Antibody Fv variants against a Stenotrophomonas acyl carrier protein

The target was an acyl carrier protein from Stenotrophomonas, with this sequence: MKGNLRERDALSPTGFYDQYYADSGLDQEIVGELLEHVADELRLPSGKLRPGDRFSKELSPGEAHSWDSGYGVLIFELQSLARKRGIAVDRRVDSLDDYIRIMAGIY

Its site was mostly helical, combining acidic side chains with hydrophobic patches and an adjoining loop. The binder was an antibody Fv, which started as: VH: QVQLVQSGAEVKKPGASVKVSCKASGYTSKFNFFHWVRQAPGQGLEWMGYIFANIDLTKYNEKFKGKATMTSDTSASTAYMELSSLRSDDTAVYYCARDGGYYNRSLGYWGQGTTVTVSS VL: DIVMTQSPSTLSASVGDRVTITCKASQSVGMRLAWYQQKPGKAPKLLISDATNLQSGVPSRFSGSGSGTEFTLTISSLQPDDFATYFCQQRFDYPWTFGQGTKLEIK

Predicted complex (target, then binder):
């Protein structure tokens, strides 16, 4: 686990939504599912993740198991779903917040 | 209430193939992951892989690549697993399972299992 | 692959006994550990998720503890309905793996 994430207090899924997405207009269940999915693919504790975390920095996986999970899988899923829905993704997916907002818009 | 109903038992000869179905009802999650788990007679549980039905994306346990093929039909809320080139040691109960979504990423919902028997 | 090793493999106990089953992972799985109960001819039933979270409808005599590499399932006062095989399962890394099982029998 990265040092920055290690030092953070853990948030419940409800706490994460309430703190960062309560005024977003996004569905709480969808935001929670996206958070947990990212955490599972990156093998990170979901309660330690924050919207501003970047896939290349705070969310970067360790060397073990890197090809089997991680950013590549998440981006492939996002691009595949967008393509299937005929939706153009016209901004970069750099942070957890980018991923959440773009994926929630596709659903 | 989430419910997973699997197709009935199958008896096959070596070299044949079989396709097991798993129909889901009572959706509570936007993410449609269907997992498959094998249990040989008197043995433990083996995770075979999943299909993310939303985009037909599969992840296989390497042990079962080439043996198992997972597909889905989202219009029928059904996942499938086909086993090819059956051998006697493919005799097992095959379960489909899925997580509880947002609140529970462990496998909380299970089908009743499909017994596949491979004998000469 | 992460190897999950349960002990004991078979446990004989009487109604009313306190029962403890241990699961050891070959590497840290954090809290991404579940316990299942399985009766003959039936599908597994999820008892505990994320090492300690008791599932709805599961009796409070069941509890889970541990983190990292060592986990324990405890039944505080064994009931007739509890005679079954118990499996631990990690969801930290692919492939997901189960322990070999612990068969709990009537003495």
């Amino acid at each position: 686990m990265k040092g920055n994430l290690r030092e953070r207090d853990a948030l419940s899924p409800t706490g994460f939504y309430d703190q960062y997405y309560a005024d977003s207009g996004l569905d709480q269940e969808i935001v929670g599912e996206l958070l947990e999915h990212v955490a599972d693919e990156l093998r990170l504790p979901s309660g330690k993740l924050r919207p501003g975390d970047r896939f290349s920095k705070e969310l970067s996986p360790g060397e073990a198991h890197s090809w089997d999970s991680g950013y590549g899988v998440l981006i492939f899923e996002l691009q595949s779903l967008a393509r299937k829905r005929g939706i153009a993704v016209d901004r970069r997916v750099d942070s957890l917040d980018d991923y959440i907002r773009i994926m929630a818009g596709i659903y | 209430q989430v419910q997973l109903v699997q197709s009935g038992a199958e008896v096959k000869k070596p070299g044949a193939s079989v396709k097991v179905s798993c129909k889901a009802s009572g959706y509570t999650s936007k993410f449609n992951f269907f997992h498959w788990v094998r249990q040989a007679p008197g043995q433990g549980l083996e995770w075979m892989g999943y299909i993310f039905a939303n985009i037909d994306l599969t992840k296989y346990n390497e042990k079962f690549k080439g043996k198992a093929t997972m597909t889905s039909d989202t219009s029928a809320s059904t996942a499938y697993m086909e086993l090819s080139s059956l051998r006697s040691d493919d005799t097992a109960v095959y379960y489909c399972a899925r997580d509880g979504g947002y609140y529970n990423r462990s496998l909380g919902y299970w089908g009743q299992g499909t017994t596949v028997t491979v004998s000469s | 692959d992460i190897v999950m090793t349960q002990s004991p493999s078979t446990l004989s106990a009487s109604v009313g006994d306190r029962v403890t089953i241990t699961c050891k992972a070959s590497q840290s799985v954090g809290m991404r550990l579940a316990w299942y109960q399985q009766k003959p001819g039936k599908a597994p039933k999820l008892l505990i998720s994320d090492a300690t979270n008791l599932q709805s409808g599961v009796p409070s005599r069941f509890s889970g503890s541990g983190s990292g590499t060592e986990f324990t399932l405890t039944i505080s006062s064994l009931q007739p309905d509890d005679f079954a095989t118990y499996f631990c399962q990690q969801r930290f890394d692919y492939p997901w793996t189960f322990g070999q099982g612990t068969k709990l029998e009537i003495k």

Residues are numbered sequentially along each chain, and binder residues are labelled heavy or light. Initially, the heavy chain lay against the target around Glu33, His37 and Glu77, while the light chain faced target Asp40 and Arg43. All structures and outcomes were computed rather than measured, with each effect judged by comparing predicted interfaces.

1. Heavy K30I, in CDR-H1, was predicted to improve binding over the start. The lysine had rested against target Ile30, with a backbone hydrogen bond to target Glu33. Isoleucine kept both contacts, packed against target Glu33, Leu34 and Tyr107, and added a backbone hydrogen bond to that tyrosine. Elsewhere, heavy Ile55 reached target Phe76 and heavy Phe31 lost contact with target Tyr107. A nonpolar side chain probably suited this largely hydrophobic patch better than a charged one. The design became the running best.

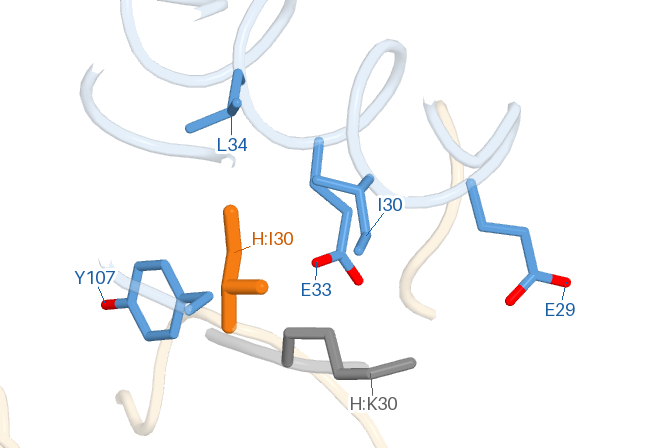
Heavy K30I, with the old side chain in gray, the new one in orange, and target residues including Ile30, Glu33, Leu34 and Tyr107 in blue. Throughout, dashed lines are the polar contacts of just the one model drawn; some don't hold up in repeat predictions, and the text doesn't count them.

2. Heavy Y102E, in CDR-H3, left predicted binding about the same. Tyrosine had touched target Gln28 and Glu29, hydrogen bonding to Gln28 and, through its backbone, to target Glu33. Glutamate only grazed Glu29, while heavy Arg105 gained a hydrogen bond to target His37. Either the tyrosine contributed little or the new bond offset its loss. The edit was not kept.

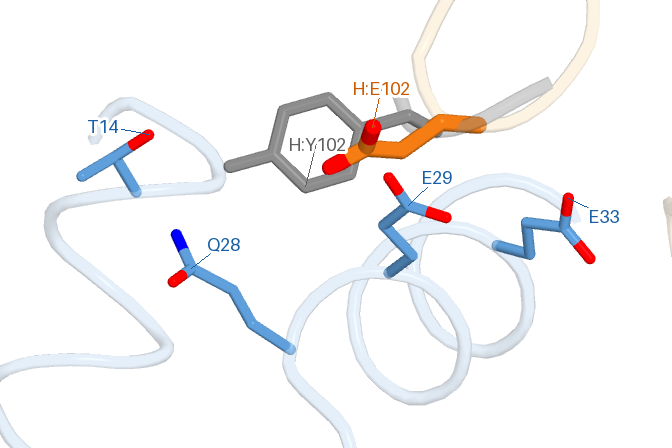
Heavy Y102E beside target Gln28, Glu29 and Glu33.

3. Heavy I30L was expected to make little difference to affinity. Leucine reproduced isoleucine's packing against target Ile30, Glu33, Leu34 and Tyr107, along with its backbone hydrogen bonds. The patch appeared to accept an aliphatic side chain of this size regardless of its branching. The running best retained isoleucine.

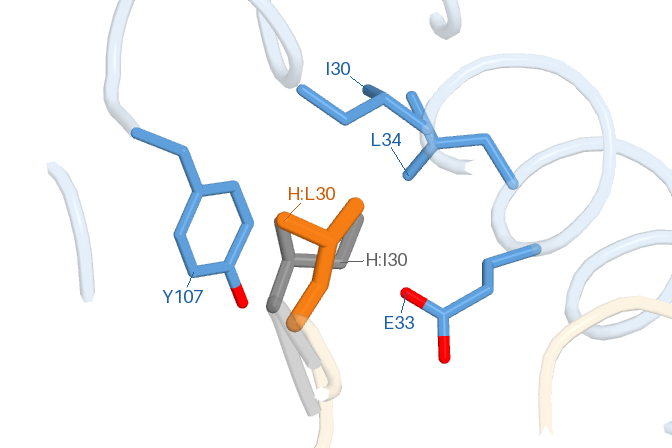
Heavy I30L with target Ile30, Glu33, Leu34 and Tyr107.

4. Heavy F33P, in CDR-H1, was predicted to impair binding severely. Phenylalanine had lain against target His37, but the proline variant could not be placed reliably on the target. Proline removes the aromatic ring and restricts the backbone, and either change could have been responsible. The edit was dropped.

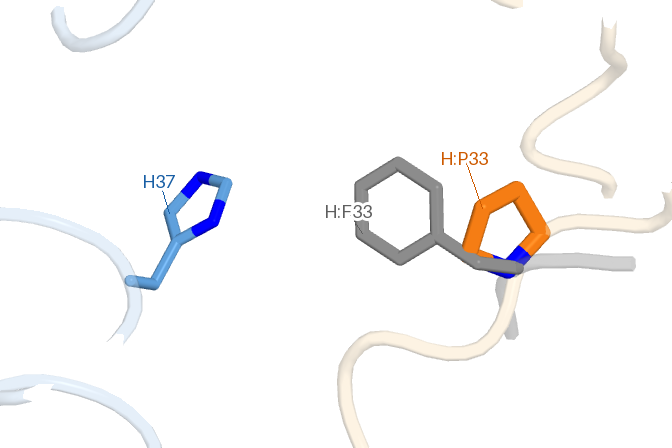
Heavy F33P next to target His37.

5. With heavy F31V, also in CDR-H1, predicted binding was much weaker. The phenyl ring had sat among target Glu33, Leu34, His37 and Met103. No dependable model of the complex emerged with valine, which was probably too short to span those residues. Phenylalanine stayed.

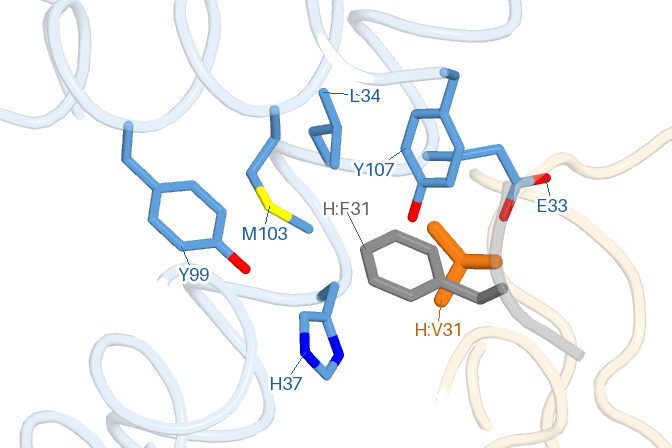
Heavy F31V amid target Glu33, Leu34, His37 and Met103.

6. Light R91Y, in CDR-L3, was expected to reduce affinity sharply. Arginine had formed a salt bridge with target Asp40, whereas the variant's binding geometry was uncertain. A neutral tyrosine cannot replace that charge pair, which plausibly explained the loss. The running best was unchanged.

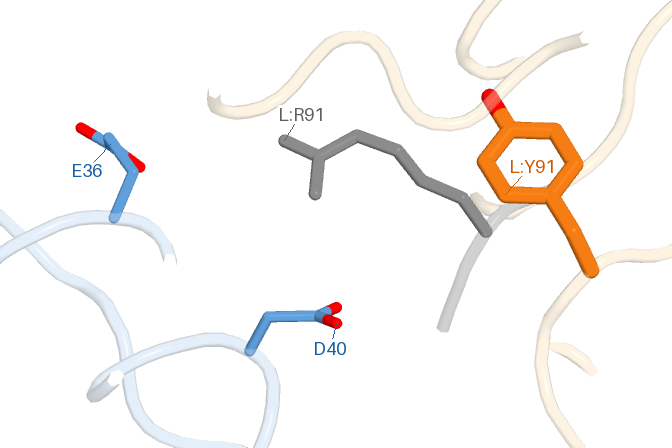
Light R91Y near target Glu36 and Asp40.

7. The design with heavy L57P, in CDR-H2, was expected to be a far weaker binder. Leucine had only brushed target Glu77 in the running best, yet the variant yielded no trustworthy complex. So light a contact did not explain the result; proline may instead have distorted the binder's own backbone. Leucine was retained.

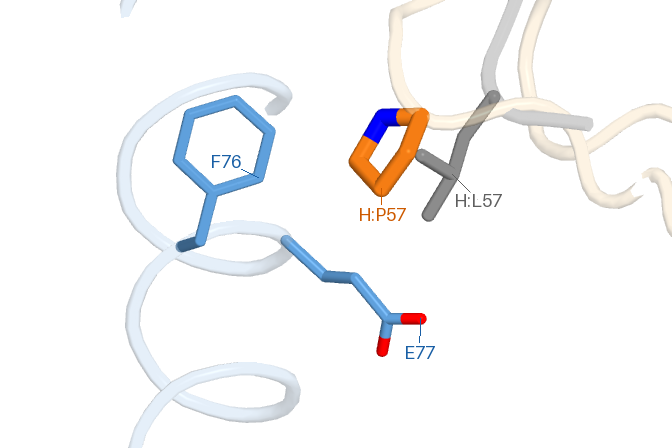
Heavy L57P alongside target Phe76 and Glu77.

8. The design with light M31Y, in CDR-L1, was expected to be a far stronger binder. Methionine had made no consistent contact with the target. Tyrosine lay against target Pro45 and hydrogen bonded to both the backbone and side chain of target Ser46. Aromatic rings pack well against proline, and this pairing, together with the hydroxyl group, probably turned an idle position into a useful one. This became the running best.

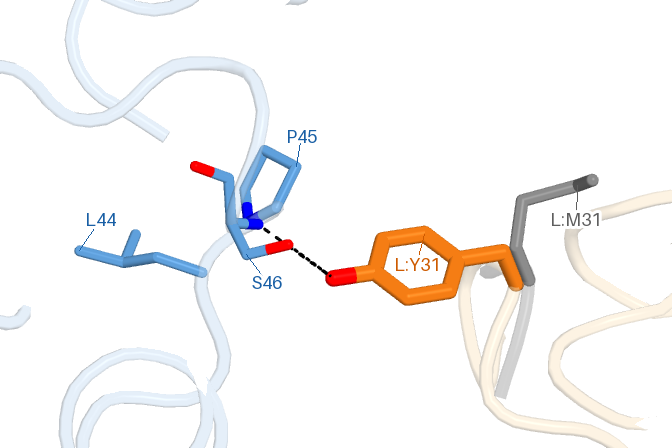
Light M31Y with target Leu44, Pro45 and Ser46.

9. Heavy F31V, now in the presence of light Tyr31, was predicted to impair binding greatly. It removed the ring that touched target Glu33, Leu34, His37 and Met103, and again the Fv had no reliable placement. The added light-chain contacts apparently could not compensate, and the edit was set aside.

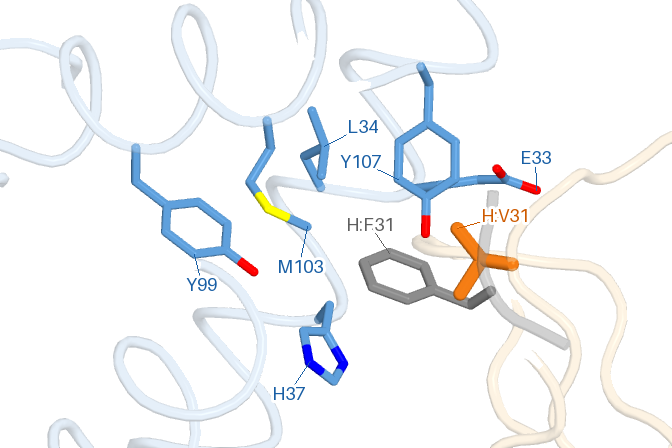
Heavy F31V laid onto the earlier design's pose, with target Glu33, Leu34, His37 and Met103.

10. Heavy F31W made predicted binding much weaker. Like phenylalanine, tryptophan contacted target Glu33, Leu34, His37 and Met103, and it even added a hydrogen bond to the Glu33 backbone. The contacts therefore did not account for the decline, although the larger ring may have fitted the space poorly. The running best kept phenylalanine.

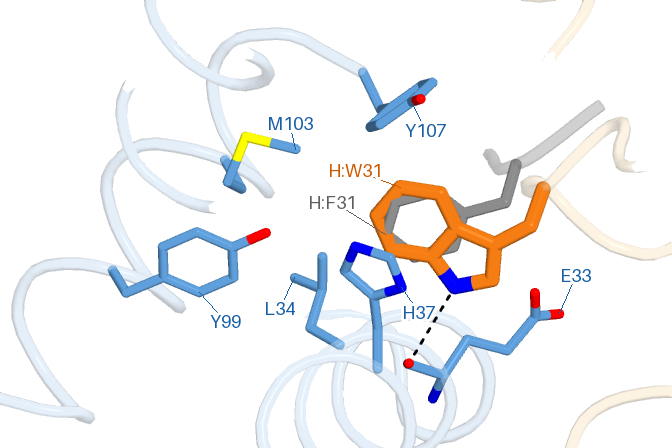
Heavy F31W among target Glu33, Leu34, His37 and Met103.

11. Heavy N54D, in CDR-H2, was expected to enhance affinity. Asparagine had touched target Leu81 and made a backbone hydrogen bond to target Lys84. Aspartate kept only the hydrogen bond, so no new contact explained the gain. Its negative charge may have been favorable near the lysine, though no salt bridge appeared. The edit was carried into the running best.

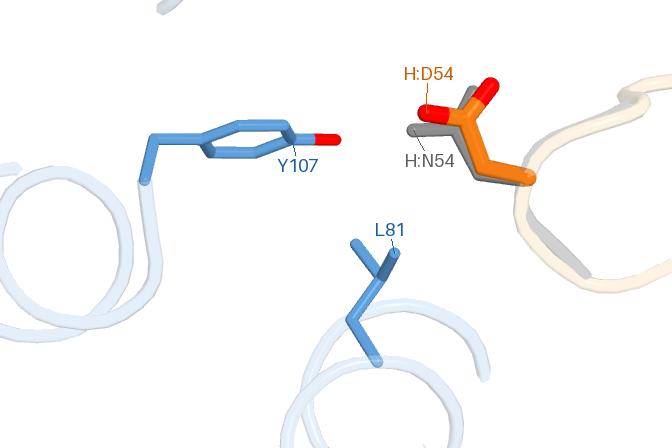
Heavy N54D shown with target Leu81 and Tyr107.

12. Heavy F31V, applied to the design carrying heavy Asp54, was expected to reduce affinity steeply. Here phenylalanine had reached target Tyr107 as well as Glu33, Leu34, His37 and Met103. Valine once more gave no credible bound arrangement, suggesting that the need for the ring persisted across these backgrounds. The edit was discarded.

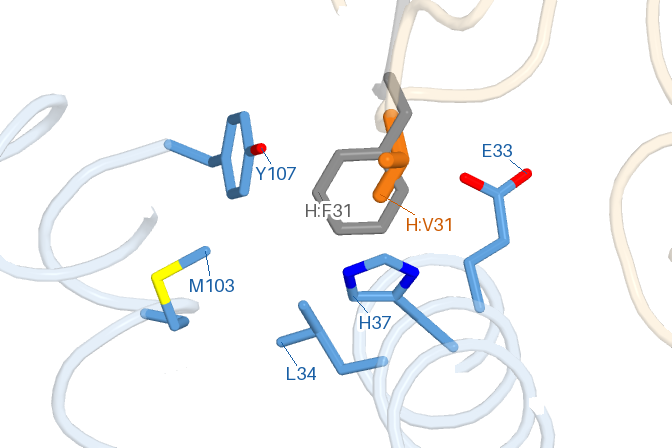
Heavy F31V with target Glu33, Leu34, His37, Met103 and Tyr107.

13. With heavy Y102L, predicted binding was essentially unchanged. Leucine rested against target Glu29, as tyrosine had. Heavy Phe52 picked up target Leu81, heavy Leu57 picked up target Glu77, and heavy Asp99 no longer sat close to the like-charged target Glu33, all without clear net benefit. Together with design 2, this suggested a tolerant position. Tyrosine remained in the running best.

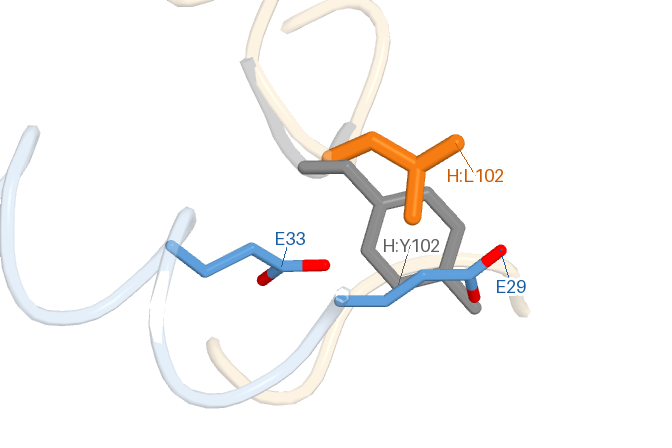
Heavy Y102L beside target Glu29 and Glu33.

14. Heavy F31S was predicted to impair binding severely. Phenylalanine's packing against target Glu33, Leu34, His37, Met103 and Tyr107 gave way to a complex too uncertain to interpret. Small, polar serine presumably could not fill that space. With valine and tryptophan also disfavored, the position seemed to depend on phenylalanine's particular size and shape, and the edit was not adopted.

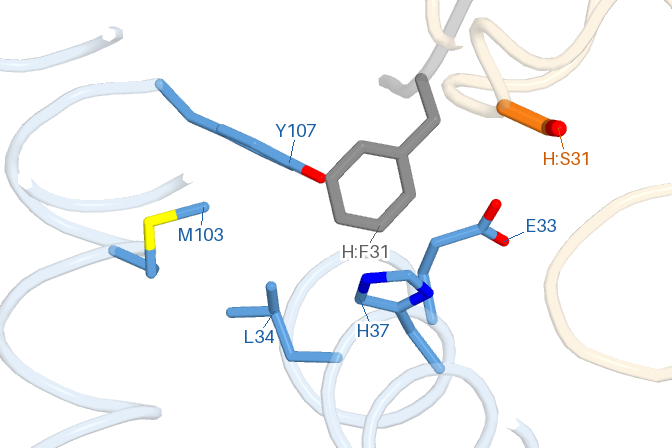
Heavy F31S amid target Glu33, Leu34, His37, Met103 and Tyr107.

15. With light Y31D, predicted binding was weaker. Tyrosine's contact with target Pro45 and its hydrogen bond to the target Ser46 backbone disappeared, and aspartate found no lasting partner. The like-charge approach of heavy Asp99 to target Glu33 also vanished, evidently without making up the difference. Like methionine, aspartate probably lacked the ring needed to engage this edge of the site. Tyrosine was kept.

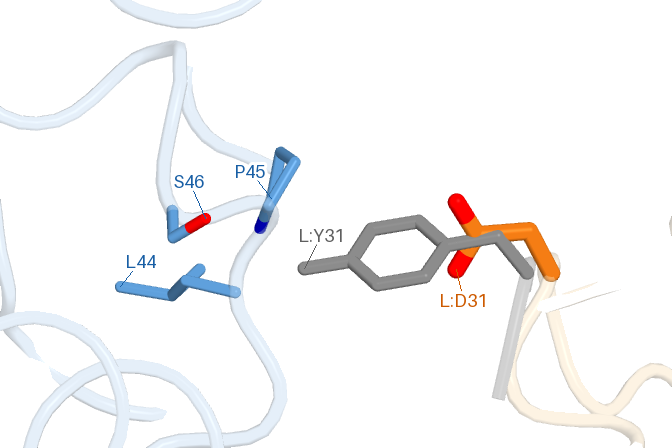
Light Y31D near target Leu44, Pro45 and Ser46.

16. Heavy R105L, in CDR-H3, was expected to reduce affinity greatly. Arginine had formed salt bridges with target Glu33 and Asp40 while lying against target Glu36. Leucine touched Glu36 and Asp40 but could not pair with their charges, the likely cause of the decline. An extra hydrogen bond from light Tyr31 to target Ser46 did not rescue the design, and the running best stood.

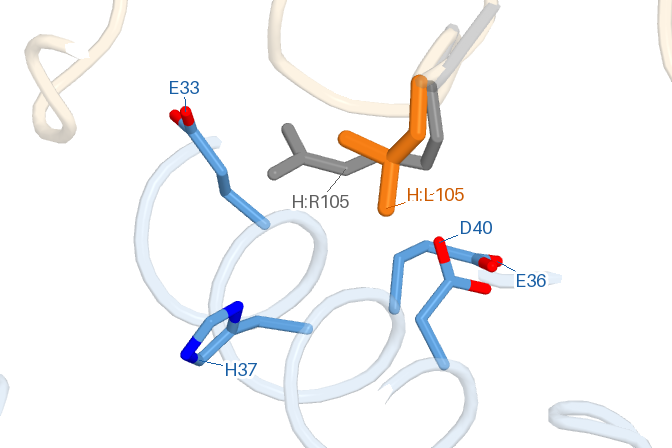
Heavy R105L with target Glu33, Glu36, His37 and Asp40.

The overall best was design 11, carrying heavy K30I/N54D and light M31Y. Its interface was modelled with confidence, and its predicted binding was much stronger than that of the start. Its sequence was: VH: QVQLVQSGAEVKKPGASVKVSCKASGYTSIFNFFHWVRQAPGQGLEWMGYIFADIDLTKYNEKFKGKATMTSDTSASTAYMELSSLRSDDTAVYYCARDGGYYNRSLGYWGQGTTVTVSS VL: DIVMTQSPSTLSASVGDRVTITCKASQSVGYRLAWYQQKPGKAPKLLISDATNLQSGVPSRFSGSGSGTEFTLTISSLQPDDFATYFCQQRFDYPWTFGQGTKLEIK

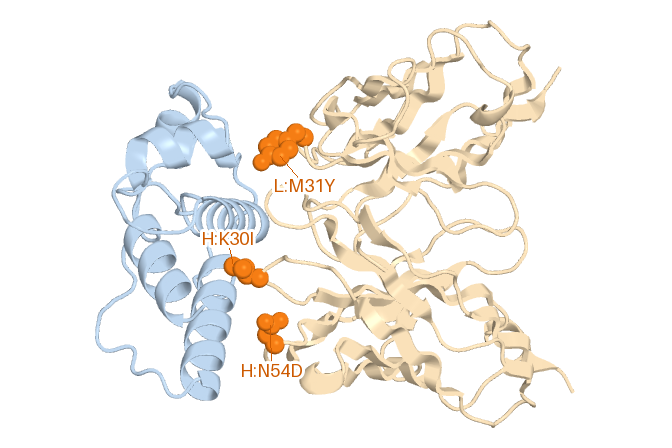
The whole final complex, with the target in pale blue, the binder in pale orange, and the side chains changed by heavy K30I/N54D and light M31Y as orange spheres.

For this target, the predictions favored a hydrophobic CDR-H1: isoleucine or leucine at heavy 30 against target Ile30, Leu34 and Tyr107, phenylalanine at heavy 31 against target Leu34, His37 and Met103, and heavy Phe33 beside target His37. They also favored positive charge along the acidic helix, with heavy Arg105 pairing with target Glu33 and Asp40, and light Arg91 with Asp40. Light Arg32 paired with that aspartate too, but was never varied. At the edges, they preferred tyrosine at light 31 against target Pro45 and Ser46, and aspartate at heavy 54 near target Lys84, while heavy 102 accepted aromatic, aliphatic or acidic side chains. They argued against shrinking or enlarging heavy Phe31, neutralizing heavy Arg105 or light Arg91, removing the ring of light Tyr31, and placing proline at heavy 33 or 57.